# Nanobody mutations at one face of UPF0235 protein OCAR_4310/OCA5_c02140

The surface this nanobody covers on UPF0235 protein OCAR_4310/OCA5_c02140 is built from strands, helices and neighboring loops, including the tail of the chain. All structures here are computer models, and every effect on binding is predicted from them, not measured.

Target sequence: MTDPWRYATHGVMVAVRVTPRGGRDAVDGIEMLANGKSVVKVRVRVAAEGGEANRAVTELFAGLLRVPKSKVKVASGVTSRIKQIAIEGDPKQLGEALKAATSIES

Starting nanobody: QVQLVESGGGLVRTGGSLRLSCAASGSTSGIILRKWYRQAPGLQREWIATILDSGRTGYASSVEGRFTGSRENEETVYLYLNNLEPEDTAVYYCEVHVAGSRKGYWGQGTQVTVSS

This is the structural model for those sequences.
Amino acid sequence: MTDPWRYATHGVMVAVRVTPRGGRDAVDGIEMLANGKSVVKVRVRVAAEGGEANRAVTELFAGLLRVPKSKVKVASGVTSRIKQIAIEGDPKQLGEALKAATSIES
Amino acid sequence: QVQLVESGGGLVRTGGSLRLSCAASGSTSGIILRKWYRQAPGLQREWIATILDSGRTGYASSVEGRFTGSRENEETVYLYLNNLEPEDTAVYYCEVHVAGSRKGYWGQGTQVTVSS
């Protein structure tokens, strides 16, 4: 199993599963999907559709990784609960921050 | 605005145990996770534990099996330090991440000293 993100020259791409109307905006860890791929599980208070869900997800990752909101974009899956989130920055530093924030090592 | 206070540090002998706490106040509903770090004299700050909003935890390999994090409530998380060794001597810091903010919130730290 691999991490739910992949490295690019100027950042990372993160696979995310969004649960709408989750009571709060939160990261819930990593989940393996039935197809064998992994996603970061997140909850948002708003409905899954529309710009509000995408904005909530970008704000969540900006806060999680402490990067400017302008560096976080929904790259694909705008109307899907499975989204690809592009984050600009040093790929190594972002990957380490993502592991610290989402992965549970035990 | 979130304020953090770490507490529970002290002097213990090798093999001893301590419970650290991290109490948050202010706008705590926006907290998305808590992390514990430590900084030994002359070294860089080291991540040691993450506590998710769900209560799930992750640890650095240097402390796995000896340290246990737990979430008591929306305001307070703990870090239980067991089987302490002299190399665990450090100031321990709690940090929170808040949705929509790139600003880190962390406290002044609590000193843990482990004697031989």
């Amino acid at each position: 199993m691999t991490d739910p993100w992949r490295y690019a020259t100027h950042g990372v791409m993160v696979a995310v599963r969004v649960t709408p109307r989750g009571g709060r905006d939160a990261v819930d860890g990593i989940e393996m999907l039935a197809n064998g791929k992994s996603v970061v599980k997140v909850r948002v208070r708003v409905a899954a559709e529309g710009g509000e869900a995408n904005r909530a997800v970008t704000e969540l990752f900006a806060g999680l990784l402490r990067v400017p909101k302008s560096k976080v974009k929904v790259a694909s899956g705008v109307t899907s609960r499975i989204k690809q989130i592009a984050i600009e920055g040093d790929p190594k530093q972002l990957g380490e921050a993502l592991k610290a924030a989402t992965s549970i090592e035990s | 605005q979130v304020q953090l206070v770490e507490s529970g540090g002290g002097l213990v002998r090798t093999g001893g145990s301590l419970r650290l706490s991290c109490a948050a106040s202010g706008s705590t509903s926006g907290i998305i996770l808590r992390k514990w770090y430590r900084q030994a004299p002359g070294l860089q700050r080291e991540w040691i534990a993450t506590i998710l909003d769900s209560g799930r935890t992750g640890y650095a390999s240097s402390v796995e099996g000896r340290f246990t994090g737990s979430r008591e409530n929306e305001e307070t998380v703990y870090l239980y330090l067991n089987n302490l060794e002299p190399e665990d001597t450090a100031v321990y810091y709690c940090e929170v991440h808040v949705a929509g903010s790139r600003k880190g919130y962390w406290g002044q730290g609590t000193q843990v000293t482990v004697s031989s």

Numbering is sequential along each chain, with no antibody scheme applied. Each variant is built on and compared with the baseline, the best design up to that point.

## CDR1 and CDR3 at the target's helices and Asp25 loop

The first variant puts tyrosine in place of Ile32 and leucine in place of Lys35 in CDR1, with phenylalanine in place of His97 and proline in place of Lys103 in CDR3. The starting design has no reliable docked position, so the old residues have no assignable contacts. The result is a large predicted gain, and this becomes the baseline.

Tyr32 now packs against target Ala26, Val27 and Leu60, Leu35 against target Ala100, Phe97 against target Gly63 and Leu64, and Pro103 against target Gly63 and Arg66. Trading lysines for nonpolar groups plausibly suits this largely hydrophobic patch, though no single mutation can take the credit.

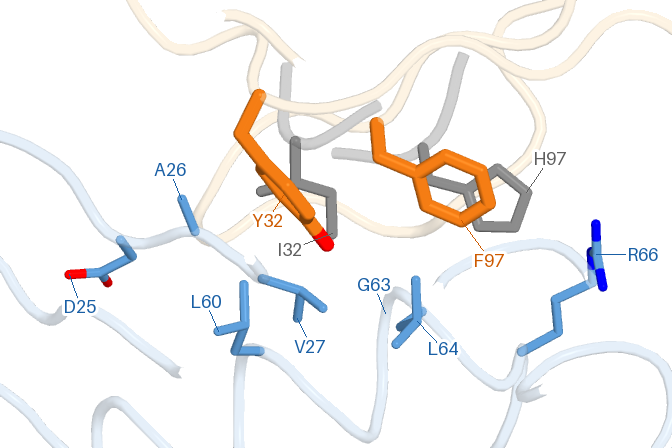
Tyrosine in place of Ile32 and phenylalanine in place of His97 near target Ala26, Val27, Leu60 and Leu64, with old side chains gray, new ones orange and target residues blue. The close-ups each come from a single predicted structure, whose polar contacts are dashed; the text counts only contacts that most of the models share.

Next comes valine in place of Leu33, a CDR1 residue resting on the target's helical Ala101. Predicted binding is much weaker, and the model no longer settles on a placement. Valine is shorter and branches closer to the backbone, so it may fail to reach the small alanine.

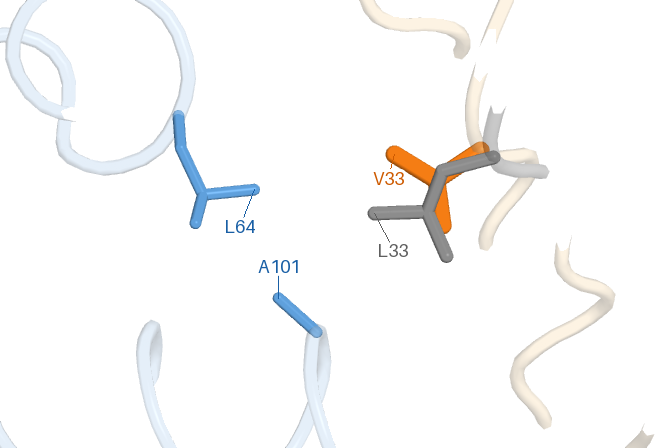
Valine in place of Leu33, with target Leu64 and Ala101.

In CDR3, Ala99 lies against the target's loop residue Asp25. With asparagine in place of Ala99, the nanobody is predicted to bind more tightly, and the mutation is kept. Asn99 hydrogen-bonds to the backbone of target Asp25 and packs against both Asp25 and Arg45. Binder Tyr32 also picks up target Arg24, and binder Arg56 bonds to the backbone of target Asp28. A small amide probably suits this polar edge, although the gain may be shared among these contacts.

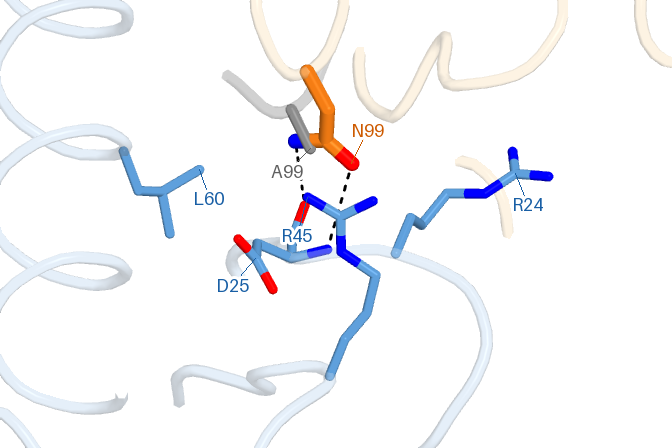
Asparagine in place of Ala99, with target Arg24, Asp25 and Arg45.

The following variant has proline in place of Thr28, valine in place of Phe97, glycine in place of Asn99 and proline in place of Gly100. Binder Thr28 and Gly100 have no steady partners, while Phe97 covers target Gly63 and Leu64 and Asn99 holds target Asp25. This is a large predicted loss, with no dependable pose. Losing the aromatic ring or stiffening the loops could be responsible.

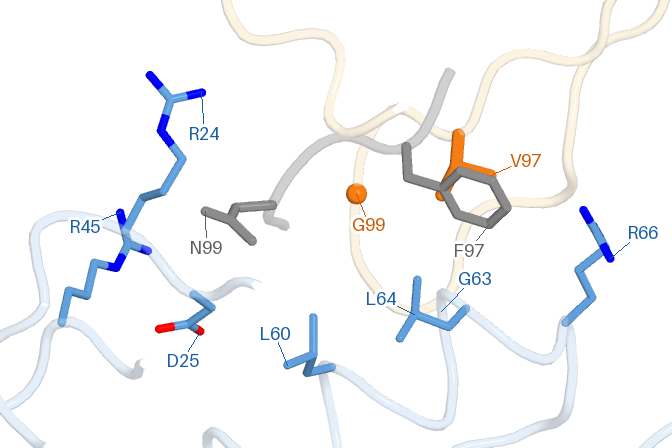
Glycine in place of Asn99 and valine in place of Phe97, with target Asp25, Gly63 and Leu64.

## CDR2 and its neighbors, from target Arg24 to the tail

Consider isoleucine in place of Gly30, lysine in place of Leu35, tyrosine in place of Asp53 and phenylalanine in place of Asn99. Gly30 grazes target Arg24, Leu35 sits on target Ala100, Asp53 in CDR2 forms salt bridges with target Arg24 and Arg43, and Asn99 bonds to target Asp25. The combination is a far poorer predicted binder and has no clear docking. Likely costs include the missing salt bridges and a charge returned to a nonpolar contact.

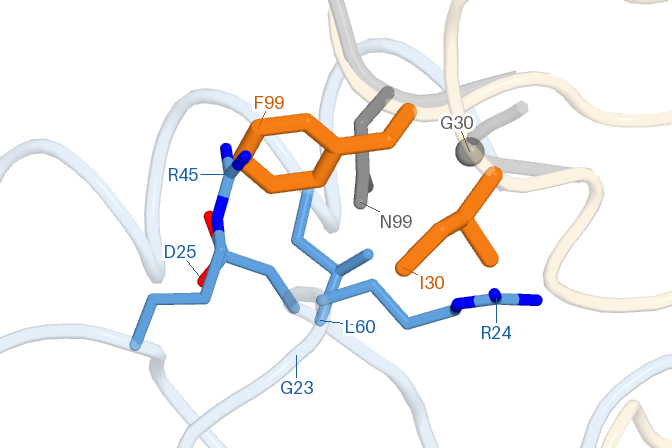
Phenylalanine in place of Asn99 and isoleucine in place of Gly30, overlaid on the baseline pose near target Arg24, Asp25 and Arg45.

Thr57 in CDR2 makes a backbone-to-backbone hydrogen bond with Glu105 in the target's tail. Valine in place of Thr57 is computed to be unfavorable. Val57 only brushes target Ile104, the bond is gone, and binder Tyr59 loses its packing on target Glu105. Valine has the same backbone groups as threonine, so the effect is presumably indirect, perhaps a shift in how CDR2 meets the tail in this baseline.

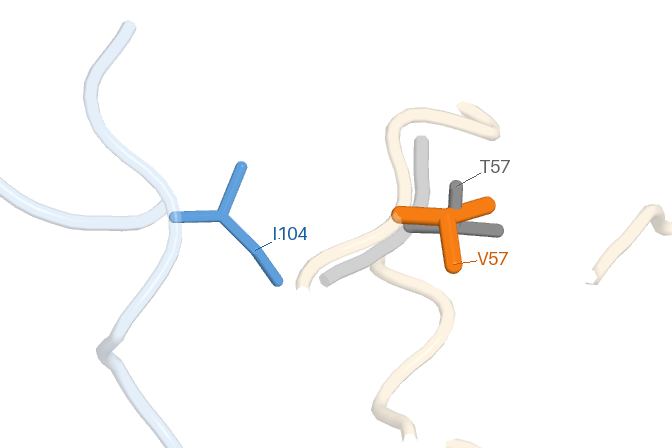
Valine in place of Thr57, with target Ile104.

Another variant combines tyrosine in place of Asp53, arginine in place of Thr57 and serine in place of Asn99. The old residues engage the target's Arg24 and Arg43, its Glu105 backbone and its Asp25 backbone, respectively. Predicted binding is far weaker, and no trustworthy complex emerges. Neutral tyrosine cannot replace a carboxylate between two arginines, which is one plausible cause.

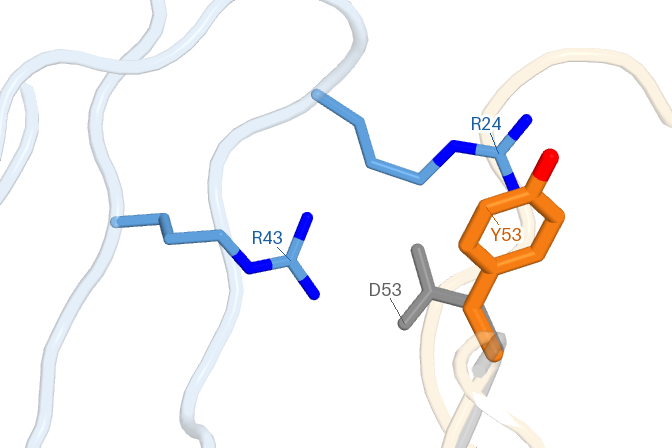
Tyrosine in place of Asp53, overlaid on the baseline pose with target Arg24 and Arg43.

## The hydrophobic patch and its charged rim

Now take arginine in place of Tyr32, tyrosine in place of Phe97 and isoleucine in place of Asn99. Tyr32 lies on target Arg24, Ala26 and Leu60, Phe97 on target Gly63 and Leu64, and Asn99 on target Asp25 and Arg45. The nanobody is predicted to bind much more weakly, and its placement becomes uncertain. Arginine would bring positive charge beside target Arg24, and the hydroxyl at binder position 97 may lack a partner.

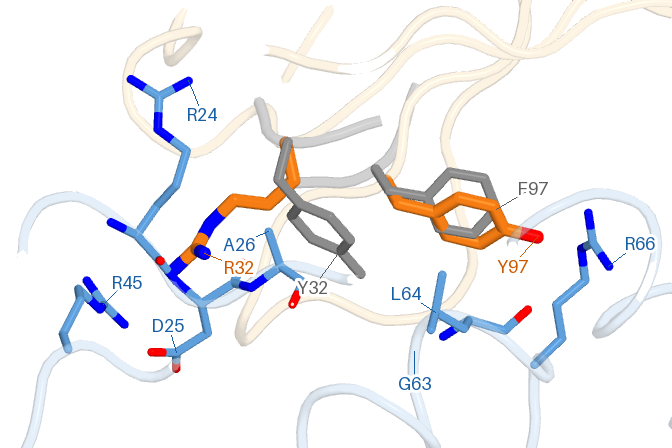
Arginine in place of Tyr32 and tyrosine in place of Phe97, overlaid on the baseline pose near target Arg24, Ala26 and Leu64.

Glutamate in place of Gly30 adds a side chain where CDR1 only skims target Arg24. The outcome is a predicted loss. Glu30 does form a salt bridge with target Arg45, and binder Asn99 swaps packing on that arginine for a hydrogen bond. However, binder Tyr32 loses target Arg24, and binder Arg56 loses its bond to the target's Glu105 backbone. An exposed salt bridge often earns little, and here it may not repay the rearrangement.

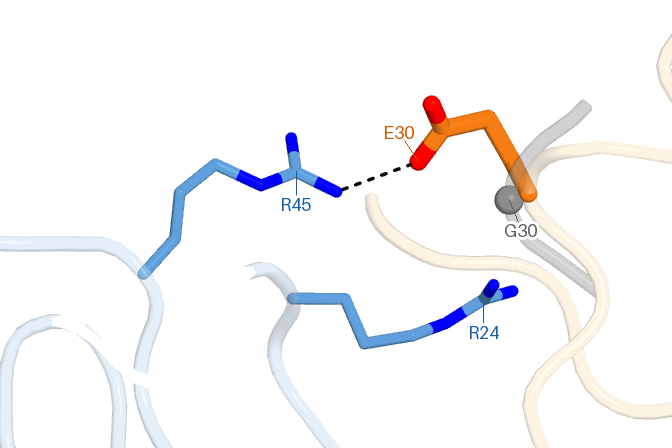
Glutamate in place of Gly30, with target Arg24 and Arg45.

Spanning all three CDRs, the next variant has threonine in place of Leu35, glutamate in place of Gly58, glycine in place of Tyr59 and tyrosine in place of Glu95. Leu35 contacts target Ala100, Gly58 lightly touches the target's tail, Tyr59 packs on target Glu105, and Glu95 forms a salt bridge with target Arg66. Together the mutations are computed to be strongly unfavorable, leaving no convincing pose. They give up packing and a charge pair at once, so the cause cannot be narrowed down.

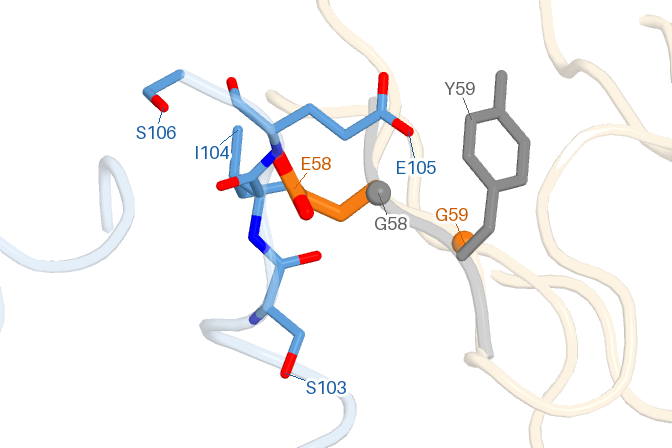
Glutamate in place of Gly58 and glycine in place of Tyr59, overlaid on the baseline pose beside target Ser103 to Ser106.

Binder Arg56 packs on target Ile104 and bonds to the backbones of target Asp28 and Glu105. This variant has asparagine in place of Arg56, plus glutamate in place of Leu35 and tyrosine in place of Phe97, the residues covering target Ala100 and Leu64. A large predicted loss follows, without a settled binding mode. Asparagine lacks arginine's reach, and glutamate would be costly to bury against alanine.

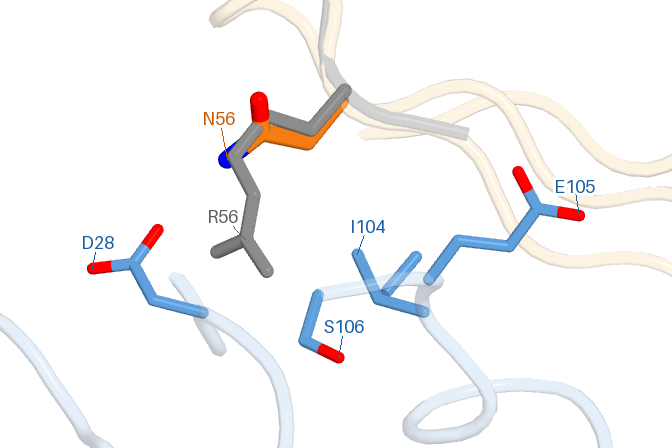
Asparagine in place of Arg56, overlaid on the baseline pose with target Asp28, Ile104 and Glu105.

## Binder position 52 and the surrounding loops

Phenylalanine in place of Leu52 enlarges a CDR2 residue that touches target Asp28 and Ile104. This makes a poorer predicted binder. Phe52 keeps target Asp28 and reaches Gly29, Thr102 and Ser103, but leaves Ile104. Binder Thr50 also loses target Ile104, Ile31 loses its backbone bond to target Arg24, and Asn99 comes off target Arg45. The ring seems to make room for itself at its neighbors' expense.

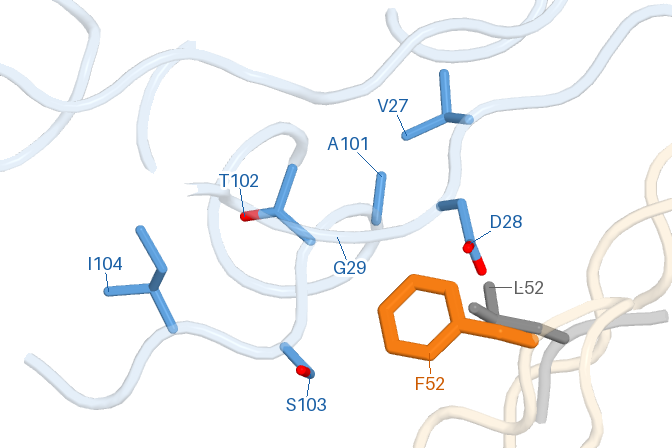
Phenylalanine in place of Leu52, with target Asp28, Gly29, Thr102, Ser103 and Ile104.

Leucine in place of Gly30, at the fringe of target Arg24, is then joined by valine in place of Phe97, glycine in place of Asn99 and proline in place of Gly100. Phe97 and Asn99 contact target Leu64 and Asp25, respectively, while Gly100 has no stable partner. Predicted binding is much weaker, with no reliable pose. The same CDR3 mutations appeared in an earlier loss, which casts suspicion on the set without singling out a member.

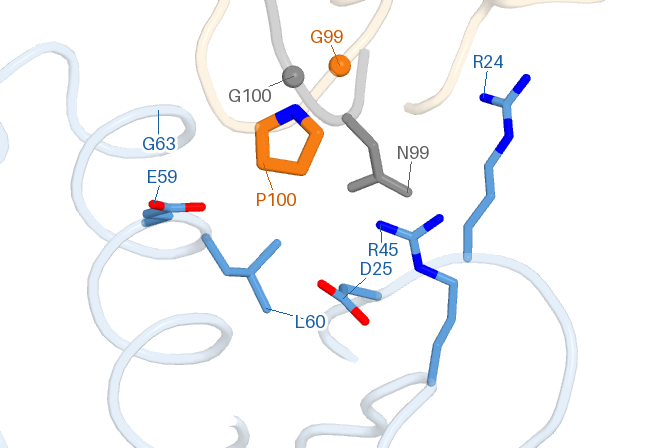
Glycine in place of Asn99 and proline in place of Gly100, with target Asp25, Glu59 and Leu60.

A further variant carries aspartate in place of Gly30, tryptophan in place of Tyr32, arginine in place of Leu52 and aspartate in place of Phe97. In the baseline, Gly30 is near target Arg24, and the other three pack on target residues including Leu60, Ile104 and Leu64. The variant is predicted to bind far more weakly and cannot be placed with confidence. Added bulk and charges on nonpolar contacts are both reasonable suspects.

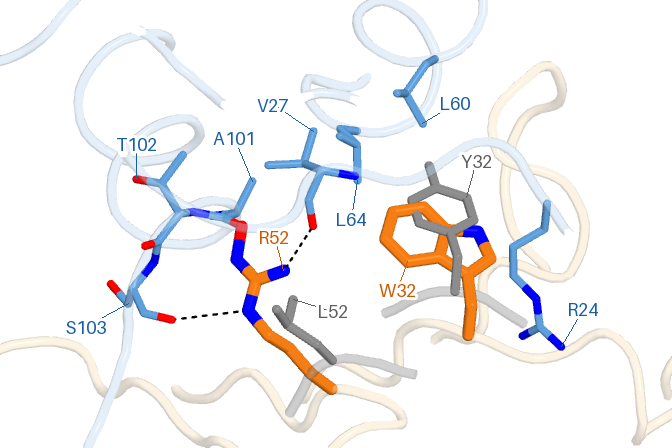
Tryptophan in place of Tyr32 and arginine in place of Leu52, with target Val27, Leu60 and Ala101.

Next are asparagine in place of Leu52, valine in place of Thr57 and glycine in place of Asn99. Leu52 touches target Asp28 and Ile104, while Thr57 and Asn99 bond to the backbones of target Glu105 and Asp25. Predicted binding is stronger, and all three mutations enter the baseline.

Asn52 packs only on target Ile104, and Val57 and Gly99 make only glancing contact. Binder Ser101 gains target Glu59 and Lys69, Tyr32 trades target Arg24 for Val27, and Arg56 lets go of target Asp28 and Ile104. The mutated residues' own contacts don't explain the gain, though the loops may be seating differently. Valine at binder position 57 was a predicted loss alone, so context evidently matters.

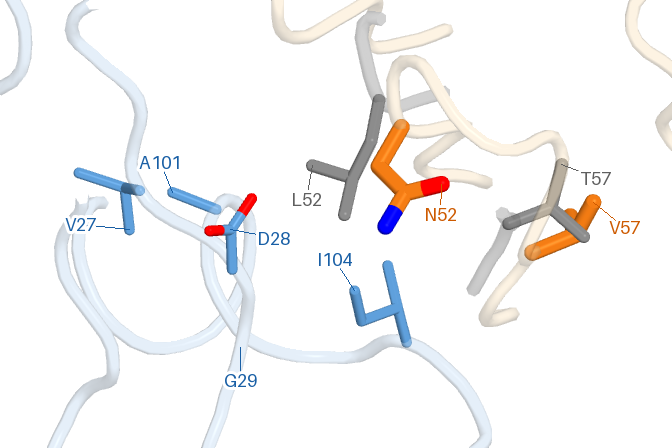
Asparagine in place of Leu52 and valine in place of Thr57, with target Asp28 and Ile104.

## The aromatic contacts and the CDR3 tip

On this baseline come aspartate in place of Tyr32, alanine in place of Tyr59 and alanine in place of Gly100. Tyr32 covers target Ala26, Val27 and Leu60, whereas Tyr59 and Gly100 hardly meet the target. The result is a large predicted loss.

Asp32 merely grazes target Arg24, and Ala59 stays marginal. Binder Ala100 packs on target Glu59 and makes a backbone bond with target Gly63, but binder Ser101 loses that glutamate. Binder Ser29 and Ile31 lose their backbone bonds to target Arg24, while Gly30 gains one. The vacated hydrophobic patch is the likeliest cost, although the tyrosine mutation is not tested alone.

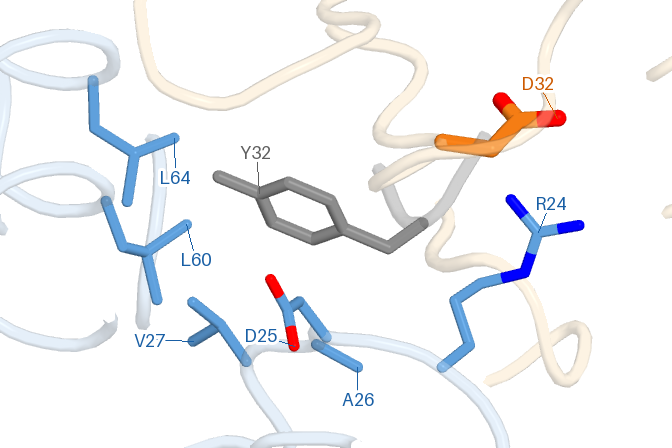
Aspartate in place of Tyr32, with target Arg24, Ala26, Val27 and Leu60.

Within CDR3, one variant has glutamine in place of Phe97, proline in place of Gly100 and aspartate in place of Ser101. Phe97 rests on target Leu64, Gly100 skims the same helix, and Ser101 contacts target Glu59 and Lys69. This is a much poorer predicted binder, with no defined pose. Lost ring packing, a constrained loop or repulsion from target Glu59 could each contribute.

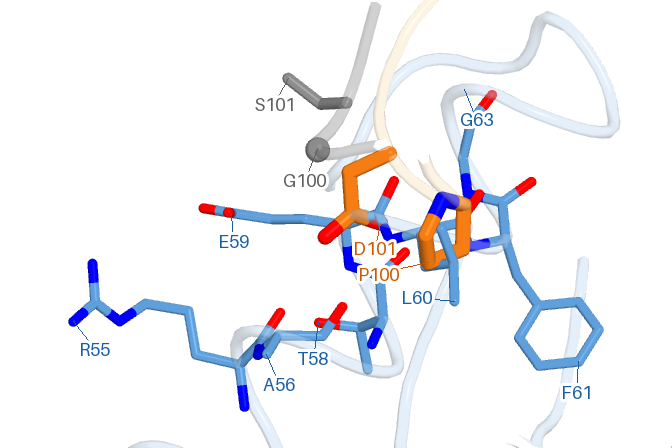
Proline in place of Gly100 and aspartate in place of Ser101, overlaid on the baseline pose near target Glu59, Leu60 and Gly63.

Another set brings glutamine in place of Ser29, phenylalanine in place of Tyr32, histidine in place of Arg56 and threonine in place of Phe97. Ser29 bonds through its backbone to target Arg24, and the others pack on target residues including Leu60, Ser106 and Leu64, respectively. The set is computed to be very unfavorable and yields no credible docking. Binder position 32 keeps a ring, so suspicion leans toward the ring lost at position 97, without proof.

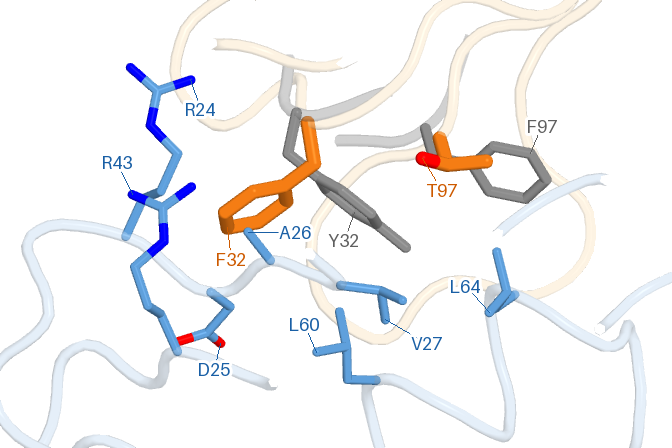
Phenylalanine in place of Tyr32 and threonine in place of Phe97, overlaid on the baseline pose near target Val27, Leu60 and Leu64.

## What this surface asks of a binder

The best design differs from the start by Tyr32, Leu35, Asn52, Val57, Phe97, Gly99 and Pro103. It has a confidently modelled interface and is predicted to bind far more tightly than the starting nanobody.

Final nanobody: QVQLVESGGGLVRTGGSLRLSCAASGSTSGIYLRLWYRQAPGLQREWIATINDSGRVGYASSVEGRFTGSRENEETVYLYLNNLEPEDTAVYYCEVFVGGSRPGYWGQGTQVTVSS

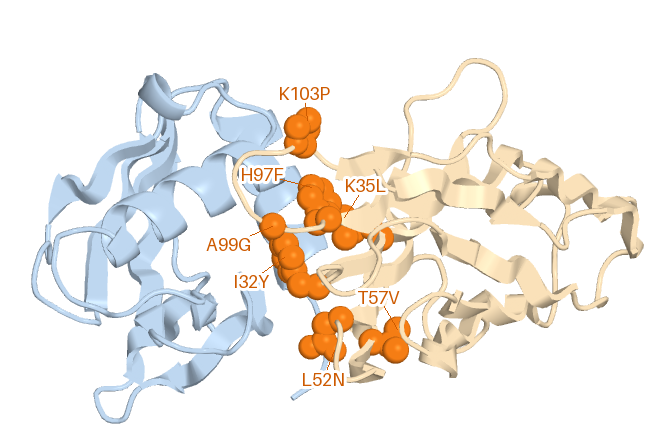
The final complex, with the target pale blue, the binder pale orange and side chains that differ from the start as orange spheres.

The predictions favor a nonpolar center, with binder Tyr32 over target Ala26, Val27 and Leu60, and binder Phe97 on target Leu64. Binder Leu33 and Leu35 cover target Ala101 and Ala100, with framework Trp47 alongside. Leu33 has the most direct support, since shortening it alone is a large predicted loss. The evidence for the others comes from combined mutations or modelled contacts.

At the rim, the favored design meets the target's arginines with acids: binder Asp53 pairs with target Arg24 and Arg43, framework Glu74 with target Arg24, and Glu95 with target Arg66. The backbones of binder Ser29 and Ile31 also hold target Arg24, and that of binder Gly104 holds target Arg66.

The predictions lean toward a modest side chain at binder position 52, a small residue at 99 and glycines at 30 and 100. They argue against charges in the nonpolar center, a ring at 52, and adding a salt bridge that disturbs the contacts around it.